Interviewer: The target is 3-hydroxyacyl-[acyl-carrier-protein] dehydratase FabZ, from Gammaproteobacteria: MIEHTEILPILPQRYPFLLVDRVLEVVPGEYCVAVKNITANEPQFTGHFPGNPIFPGMMLLEAMAQTAGVLAVKTRSEGLRERTAAVFVGVDNVRFRRPAIPGDQIIMRAELVTTKRNIWKFRCEAKIDGVLAAEAEILLTEKNL

The starting antibody Fv, numbered sequentially along its heavy chain (HC) and light chain (LC), is: VH: QVQLVQSGAELKKPGSSVKVSCKASGYSFTFYNMNWVKQAPGQGLEWIGRIYPKNGKTHYNQDFKDKATLTVDKSTNTAYMELSSLRSEDTAVYYCARYEVIALADWGQGTLVTVSS VL: DIQMTQSPSTLSASVGDRVTITCKASENIKIFLSWYQQKPGKAPKLLIYGASTLQTGVPSRFSGSGSGTDFTLTISSLQPDDFATYYCGQSSPNLTTFGQGTKVEVK

Computed backbone of the complex, before any changes:
């Protein structure tokens, strides 16, 4: 298990865009499972939507991508590289099946499909109470910042 | 719905081998570890090992490293466990179980293997 | 090697009783402890994972607590369906270790 403070050297994102609260497990070359808790005081709810807080589907996609980013860092033989970030190359087969709201806990799973040069393909899922809330195929690459 | 359906009971002589199958449905077979567990008559649960179907990578309990061989057929979503050089102490019910969210979440119905002279 | 020790080995109880089963790990396993229920002739069933999280469809009378090395399964009010053998288990991707089991039987 990787506690939130231990995620900080792994992922470059920070508040309010760091969407991984905890990593439950990571197996290099295979998969990563992470947690995002949805709370009422998150800044995006002031606009999404006033009086009706719904966690944005695009942020759920980002949470899955950050989970994949953890897997990528832990899979690399060289370990963590300073001043690099995993950025989207593309997404495929994205489905949002259930809205996430304050009080929900999202369990994200990212599975390594393949790597080619510096492009990483992942199969990602997000579940709430054991029920699929989102899924996507996510392509990431490393970029120097 | 996740289902794991195992092959039927086997009656074997000492020194032979047996191959137990576990056909998976209701999830993405390739991306979840499949585990095997032994339960001898009247005894507890003993972990044998696991296989990750995507890459075929295995990890074994040291006690089973020379006894069990785990394989998969991704085209049929089926996991296999082969037990070699069967002895009477290999008589047990053998389960397949899918690893999800830090636990063995889904279990097959079990396969009784009986080794008798 | 991680060893899991359950206590007690056998427990006699009546419907309505509060039942407590303990599990000790030989080393710190954080929250990576699960509880399984098994009835005779049936496969084990996952009840609790992550020490305290109920699996979907498990009645709320089951609860788990603990972290590190000491863990507890509690059944708040025993029902007829709960007479079974219970196993704790430590699970990681490359190692699973079970306790020896606790049989809960009719008093």
């Amino acid at each position: 298990m990787i506690e939130h403070t231990e995620i900080l050297p792994i992922l470059p994102q920070r508040y309010p865009f760091l969407l991984v609260d905890r990593v439950l497990e990571v197996v290099p070359g295979e998969y990563c499972v992470a947690v995002k808790n949805i709370t009422a005081n998150e800044p995006q709810f002031t606009g999404h939507f006033p009086g009706n807080p719904i966690f944005p589907g695009m942020m759920l996609l980002e949470a899955m991508a950050q989970t994949a980013g953890v897997l990528a860092v832990k899979t690399r033989s060289e370990g963590l590289r300073e001043r690099t970030a995993a950025v989207f190359v593309g997404v495929d087969n994205v489905r949002f099946r259930r809205p996430a709201i304050p009080g929900d806990q999202i369990i994200m799973r990212a599975e390594l499909v393949t790597t080619k040069r510096n492009i990483w393909k992942f199969r990602c899922e997000a579940k709430i109470d054991g029920v699929l809330a989102a899924e996507a195929e996510i392509l990431l690459t490393e970029k120097n910042l | 719905q996740v289902q794991l359906v195992q092959s039927g009971a086997e009656l074997k002589k000492p020194g032979s081998s047996v191959k137990v199958s576990c056909k998976a449905s209701g999830y993405s077979f390739t991306f979840y570890n499949m585990n095997w567990v032994k339960q001898a008559p009247g005894q507890g649960l003993e972990w044998i090992g696991r296989i990750y179907p995507k890459n075929g990578k295995t990890h074994y309990n040291q006690d089973f490293k020379d006894k069990a061989t785990l394989t998969v057929d991704k085209s049929t979503n089926t996991a296999y466990m082969e037990l070699s050089s069967l002895r009477s102490e290999d008589t047990a019910v053998y389960y397949c179980a899918r690893y999800e969210v830090i636990a063995l979440a889904d279990w097959g119905q079990g396969t009784l293997v009986t080794v008798s002279s | 090697d991680i060893q899991m020790t359950q206590s007690p080995s056998t427990l006699s109880a009546s419907v309505g009783d509060r039942v407590t089963i303990t599990c000790k790990a030989s080393e710190n396993i954080k929250i990576f402890l699960s509880w399984y229920q098994q009835k005779p002739g049936k496969a084990p069933k996952l009840l609790i994972y992550g020490a305290s999280t109920l699996q979907t469809g498990v009645p709320s009378r089951f609860s788990g607590s603990g972290s590190g090395t000491d863990f507890t399964l509690t059944i708040s009010s025993l029902q007829p369906d709960d007479f079974a053998t219970y196993y704790c288990g430590q699970s990681s991707p490359n190692l699973t270790t079970f306790g020896q089991g606790t049989k809960v039987e009719v008093k």

Designer: Every structure and effect on binding here is computed by a prediction model, not measured.

Interviewer: What comes of phenylalanine in place of HC Tyr32 and LC Ile31, with leucine in place of HC Val101?

Designer: HC Tyr32 rests on target Arg109 and hydrogen-bonds to Glu125, LC Ile31 grazes target Met1, and HC Val101 has no steady contact. The variant is a much poorer predicted binder, with no reliable placement. Losing the tyrosine hydroxyl may contribute.

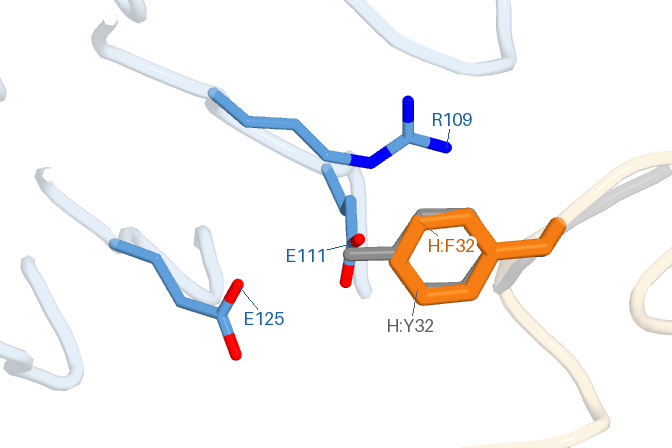
Phenylalanine in place of HC Tyr32, with the old side chain gray, the new orange, and target Arg109, Glu111 and Glu125 blue. Dashes in these pictures mark polar contacts in a single prediction; some don't hold up in repeat predictions, and the text doesn't count them.

Interviewer: And asparagine in place of HC Tyr32, with alanine in place of LC Pro93?

Designer: The proline lies against target Glu25 and Val27. This pair gives a far poorer predicted binder whose position is uncertain. Both replacements are smaller, so packing probably suffers.

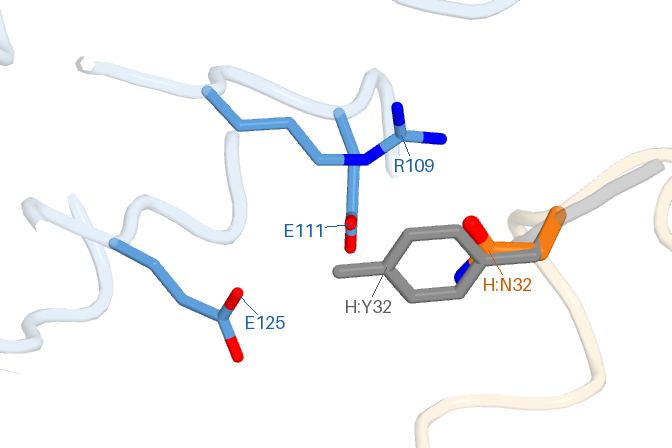
Asparagine in place of HC Tyr32, overlaid on the earlier pose near target Arg109 and Glu125.

Interviewer: What about asparagine in place of HC Phe31 and lysine in place of HC Tyr52?

Designer: The phenylalanine contacts target Glu111, Val113 and Arg123, and its backbone hydrogen-bonds to Arg109. The tyrosine meets target Glu30 and Tyr31. The result is a much poorer predicted binder without a dependable pose. Flat rings may cover these strands better than polar side chains.

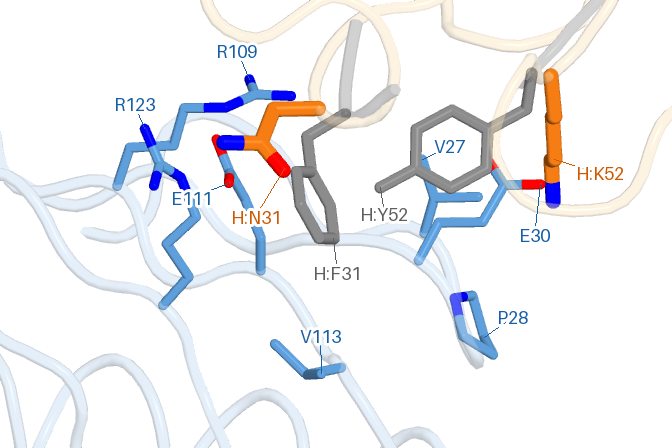
HC Asn31 and Lys52, overlaid on the earlier pose near target Glu30 and Val113.

Interviewer: Histidine in place of LC Lys30, and leucine in place of LC Pro93?

Designer: The lysine only brushes target Met1. This is a far poorer predicted binder, with unresolved contacts. Proline's rigidity may help hold its loop against the target.

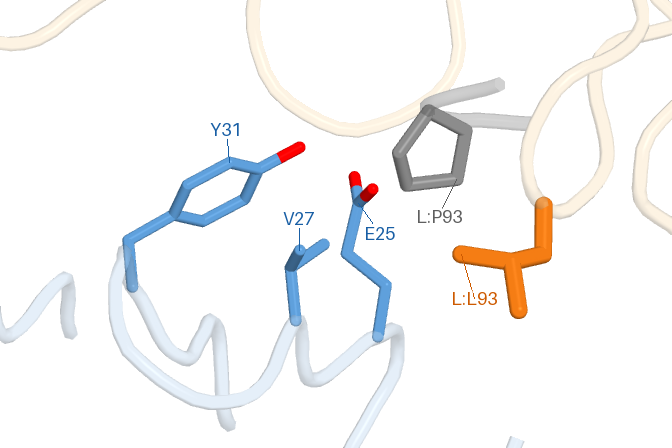
Leucine in place of LC Pro93, overlaid on the earlier pose near target Glu25 and Val27.

Interviewer: The next step puts asparagine in place of HC Lys57, arginine in place of HC Tyr99 and glutamate in place of LC Ser92.

Designer: The lysine grazes target Glu30, the tyrosine packs against and hydrogen-bonds to target Glu25, and the serine has no steady partner. Together the mutations make a much better predicted binder, which becomes the current lead. HC Arg99 forms a salt bridge with Glu25, HC Asn57 hydrogen-bonds to Glu30, and LC Glu92 stays unengaged. HC Asn33 also gains a hydrogen bond to target Tyr31, and HC Ile102 meets target Leu24. Charge pairing on this acidic patch plausibly helps, though no mutation is isolated.

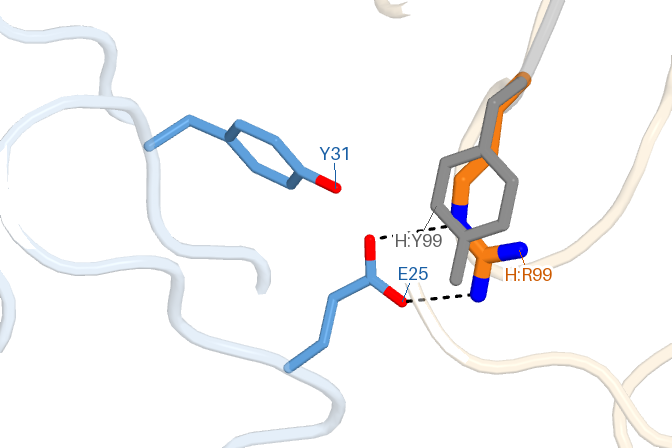
Arginine in place of HC Tyr99, near target Glu25 and Tyr31.

Interviewer: Glycine in place of HC Tyr52, leucine in place of LC Phe32 and aspartate in place of LC Pro93?

Designer: The phenylalanine sits against target Met1 and Leu24. Compared with the current lead, this is a much poorer predicted binder, not reliably placed. Glycine removes a packing ring, and aspartate may repel target Glu25.

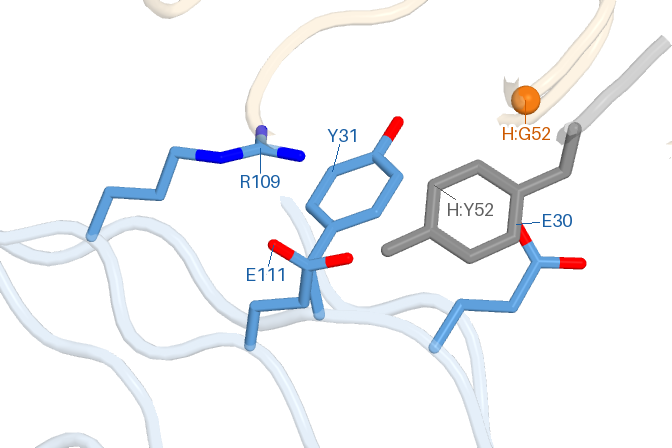
Glycine in place of HC Tyr52, near target Glu30 and Tyr31.

Interviewer: How about glutamate in place of HC Phe31, with leucine in place of LC Pro93?

Designer: The originals cover target Val113 and Val27, respectively. A far poorer predicted binder results, its pose unsettled. Negative charge beside target Glu111 may be part of the cost.

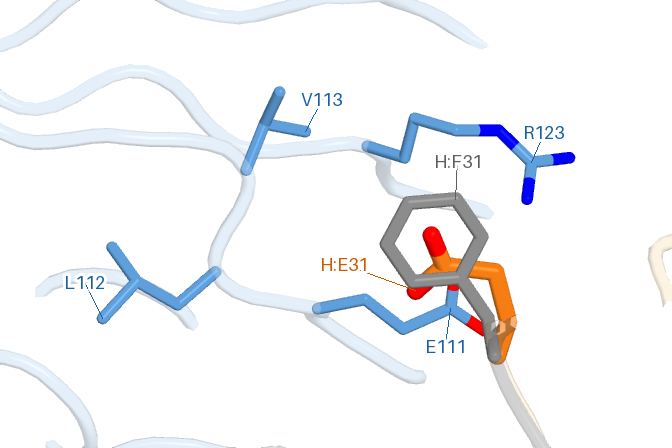
Glutamate in place of HC Phe31, overlaid on the earlier pose near target Glu111 and Val113.

Interviewer: Methionine in place of HC Phe31, serine in place of HC Tyr32 and threonine in place of LC Phe32?

Designer: That removes rings from target Val113, Arg109 and Leu24, leaving a much poorer predicted binder. Methionine keeps the backbone bond but packs against Arg109 instead, serine has no steady contact, and threonine retains only target Met1. HC Tyr52 gains hydrogen bonds, but HC Lys54 leaves Val113 and HC Glu100 loses its salt bridge to target Lys127. The rings may keep the wider interface aligned.

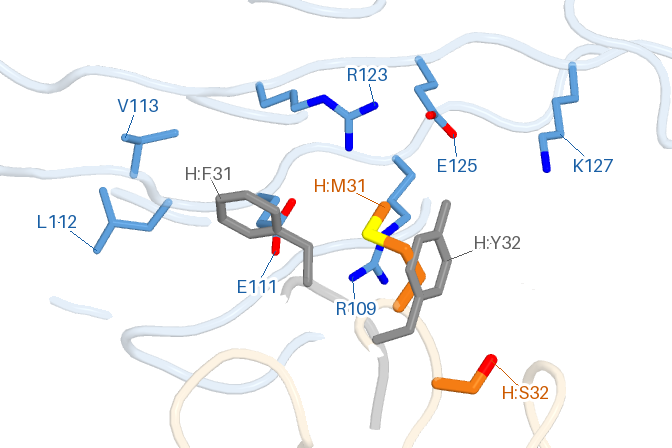
HC Met31 and Ser32, near target Arg109, Val113 and Lys127.

Interviewer: Histidine in place of HC Phe31, isoleucine in place of LC Lys30 and tyrosine in place of LC Ile31?

Designer: Both LC residues lean on target Met1 in the current lead. The variant is a far poorer predicted binder with no trustworthy pose. Histidine may be too polar, though the LC mutations could also be responsible.

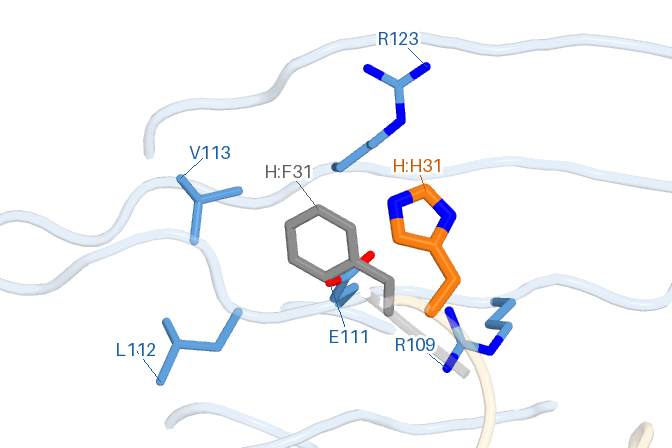
Histidine in place of HC Phe31, near target Val113 and Arg123.

Interviewer: Phenylalanine in place of HC Ser28, glutamate in place of HC Phe31 and leucine in place of LC Ile31?

Designer: The serine just reaches target Arg123. This step yields a much poorer predicted binder, with uncertain contacts. Losing HC Phe31 is again a plausible cause.

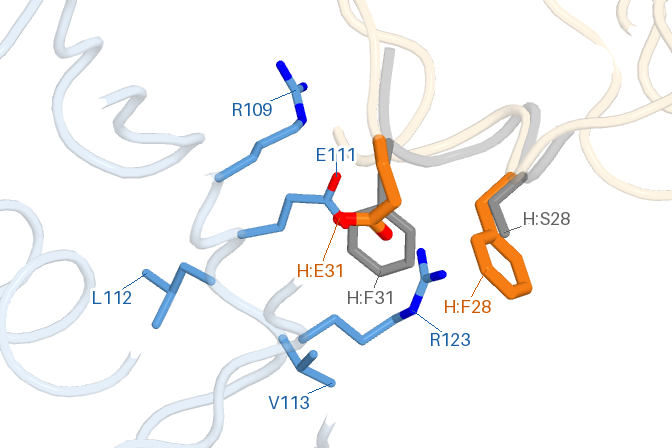
HC Glu31 and Phe28, overlaid on the earlier pose near target Glu111 and Arg123.

Interviewer: What of tyrosine in place of HC Phe31 and arginine in place of HC Asn33?

Designer: The asparagine hydrogen-bonds to target Tyr31. The pair makes a far poorer predicted binder that cannot be placed confidently. Either the added hydroxyl or the long arginine might crowd the interface.

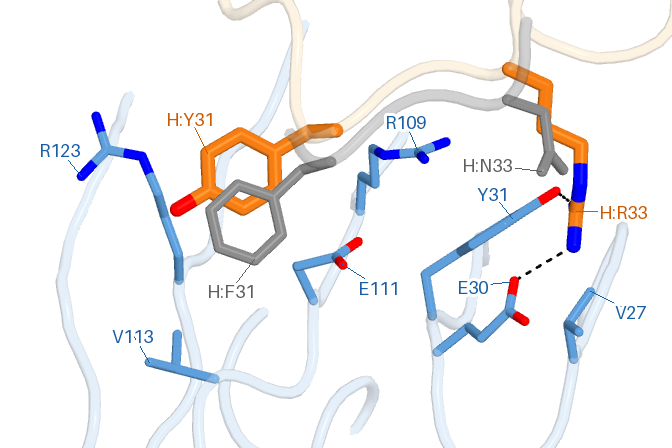
HC Tyr31 and Arg33, near target Glu30, Tyr31 and Val113.

Interviewer: Leucine in place of HC Ile102, and methionine in place of LC Phe32?

Designer: The isoleucine touches target Leu24 and Glu25, the phenylalanine Met1 and Leu24. This is a better predicted binder and becomes the current lead. HC Leu102 keeps its packing and adds a backbone hydrogen bond to Glu25. LC Met32 touches only Met1, whose backbone now bonds to LC Lys30. HC Asn33 loses its bond, and HC Val101 loses contact with target Ile107. Reshaping these hydrophobic side chains may let the loops settle more comfortably.

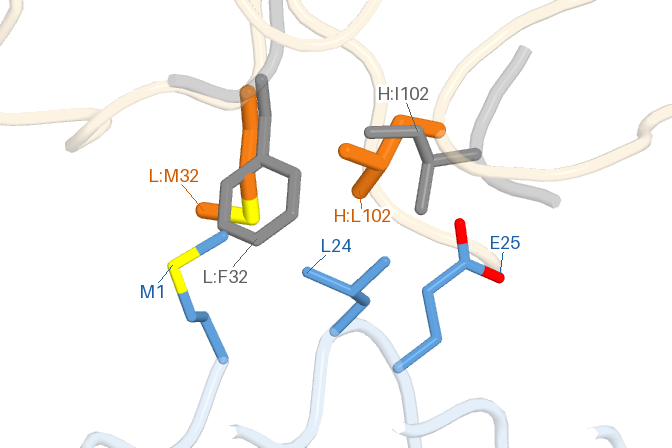
HC Leu102 and LC Met32, near target Met1, Leu24 and Glu25.

Interviewer: Serine in place of HC Asn33, valine in place of HC Lys54 and asparagine in place of LC Lys30?

Designer: HC Asn33 now skims target Glu30 and Tyr31, while the lysines hydrogen-bond to the backbones of target Val113 and Met1, respectively. The outcome is a much poorer predicted binder. Serine has no steady partner, valine meets target Glu111, and asparagine only grazes target Met1 and Glu3. HC Phe31 also slips off Val113. The lysines' reach probably matters.

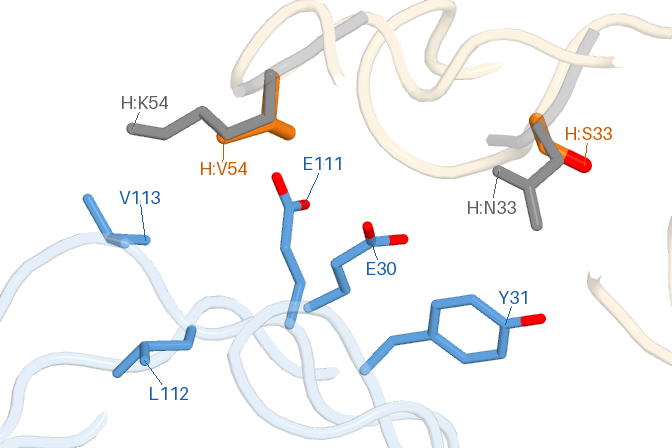
HC Val54 and Ser33, near target Tyr31, Glu111 and Val113.

Interviewer: Tyrosine in place of HC Arg50, with lysine in place of HC Arg99?

Designer: These arginines form salt bridges with target Glu30 and Glu25, respectively. Replacing them gives a far poorer predicted binder of uncertain orientation. Tyrosine removes a charge, and lysine may not reproduce arginine's bonding geometry.

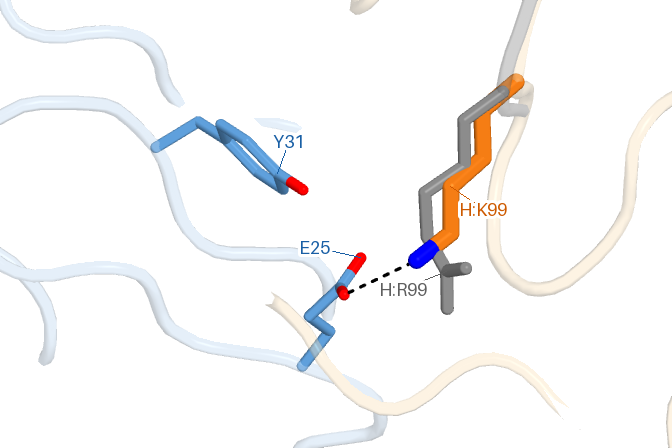
Lysine in place of HC Arg99, near target Glu25 and Tyr31.

Interviewer: Serine in place of HC Asn33, with glutamine in place of HC Ala105?

Designer: The asparagine's contacts are marginal, and the alanine has no steady ones. A better predicted binder emerges and becomes the current lead. Neither new residue steadily touches the target, so direct contacts don't explain it. HC Glu100 gains a backbone hydrogen bond to target Arg109 and HC Val101 settles against target Leu24 and Glu25, although HC Asn55 loses a bond to target Glu30. That suggests a loop adjustment, and that this serine was not the main problem earlier.

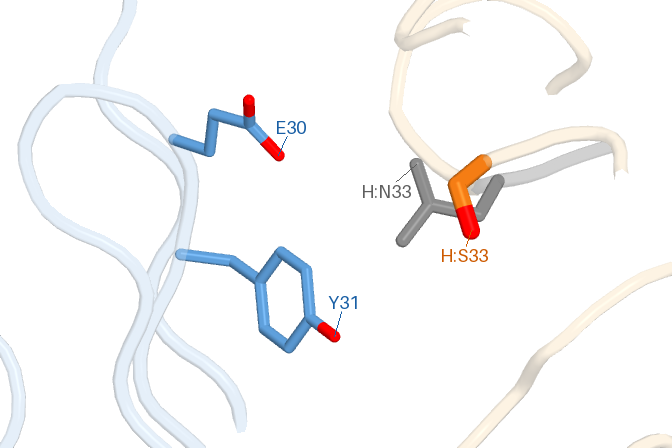
Serine in place of HC Asn33, near target Glu30 and Tyr31.

Interviewer: Aspartate in place of HC Phe31, and isoleucine in place of HC Lys54?

Designer: Both originals contact target Val113. Without them, the design is a much poorer predicted binder with no clear pose. Aspartate likely sacrifices packing, and isoleucine's side chain cannot hydrogen-bond.

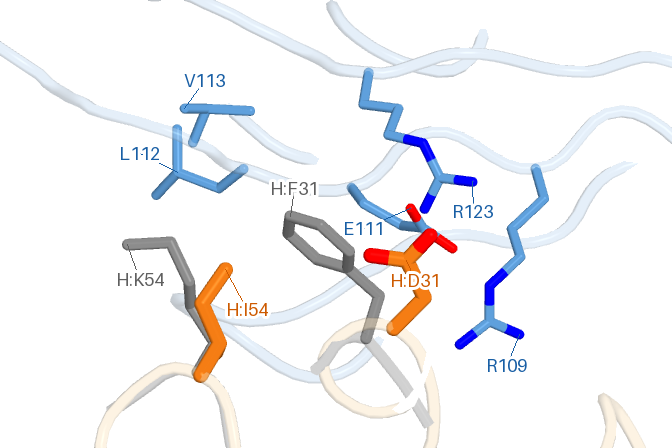
HC Asp31 and Ile54, overlaid on the earlier pose near target Glu111 and Val113.

Interviewer: Glutamate in place of HC Tyr32, with phenylalanine in place of LC Lys30 and LC Ile31?

Designer: The tyrosine rests on target Arg109, both LC residues engage target Met1, and the lysine now also pairs with target Glu6. This is a far poorer predicted binder, with undetermined contacts. Lost packing and the lysine's missing charge could both contribute.

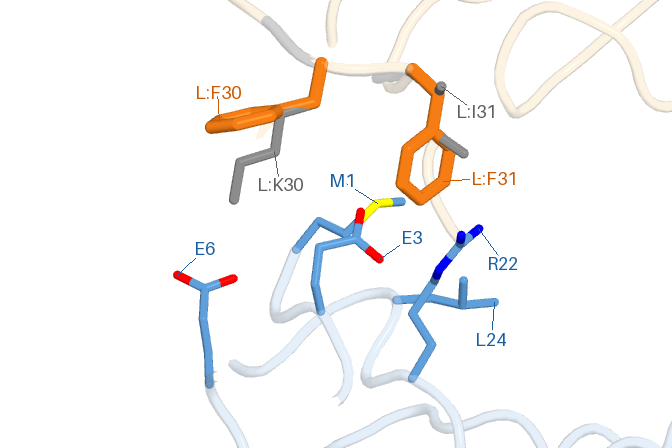
LC Phe30 and Phe31, overlaid on the earlier pose near target Met1 and Glu6.

Interviewer: Which design is best overall?

Designer: The one carrying HC Ser33, Asn57, Arg99, Leu102 and Gln105, with LC Met32 and Glu92. It has a confidently modelled interface and is a much better predicted binder than the start: VH: QVQLVQSGAELKKPGSSVKVSCKASGYSFTFYSMNWVKQAPGQGLEWIGRIYPKNGNTHYNQDFKDKATLTVDKSTNTAYMELSSLRSEDTAVYYCARREVLALQDWGQGTLVTVSS VL: DIQMTQSPSTLSASVGDRVTITCKASENIKIMLSWYQQKPGKAPKLLIYGASTLQTGVPSRFSGSGSGTDFTLTISSLQPDDFATYYCGQSEPNLTTFGQGTKVEVK

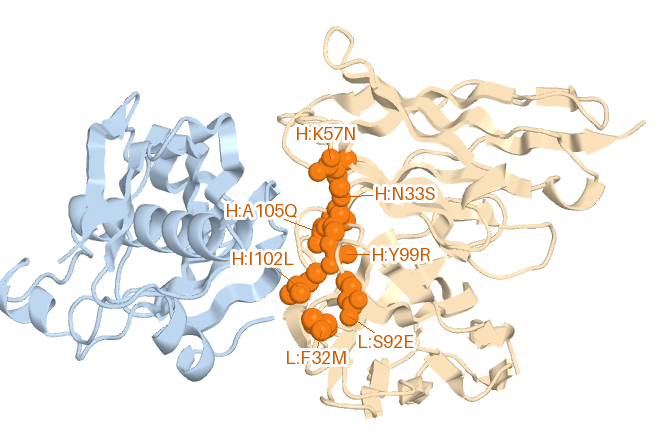
The final complex, with the target pale blue, the binder pale orange and mutated side chains as orange spheres.

Interviewer: What does this target want from a binder?

Designer: The predictions favor arginines at HC 50 and 99 facing target Glu30 and Glu25, and HC Glu100 facing target Lys127. They favor rings over the strands, namely HC Phe31, Tyr32 and Tyr52, with aliphatic HC Val101 and Leu102 on target Leu24 and LC Pro93 on target Val27. HC Lys54 and LC Lys30 reach the target's backbone, while hydrophobic LC Ile31 and Met32 cover target Met1.

They disfavor replacing those rings or the proline, shortening the lysines, and putting acids beside target Glu25 or Glu111. Because mutations always come in groups, each position's importance remains an inference.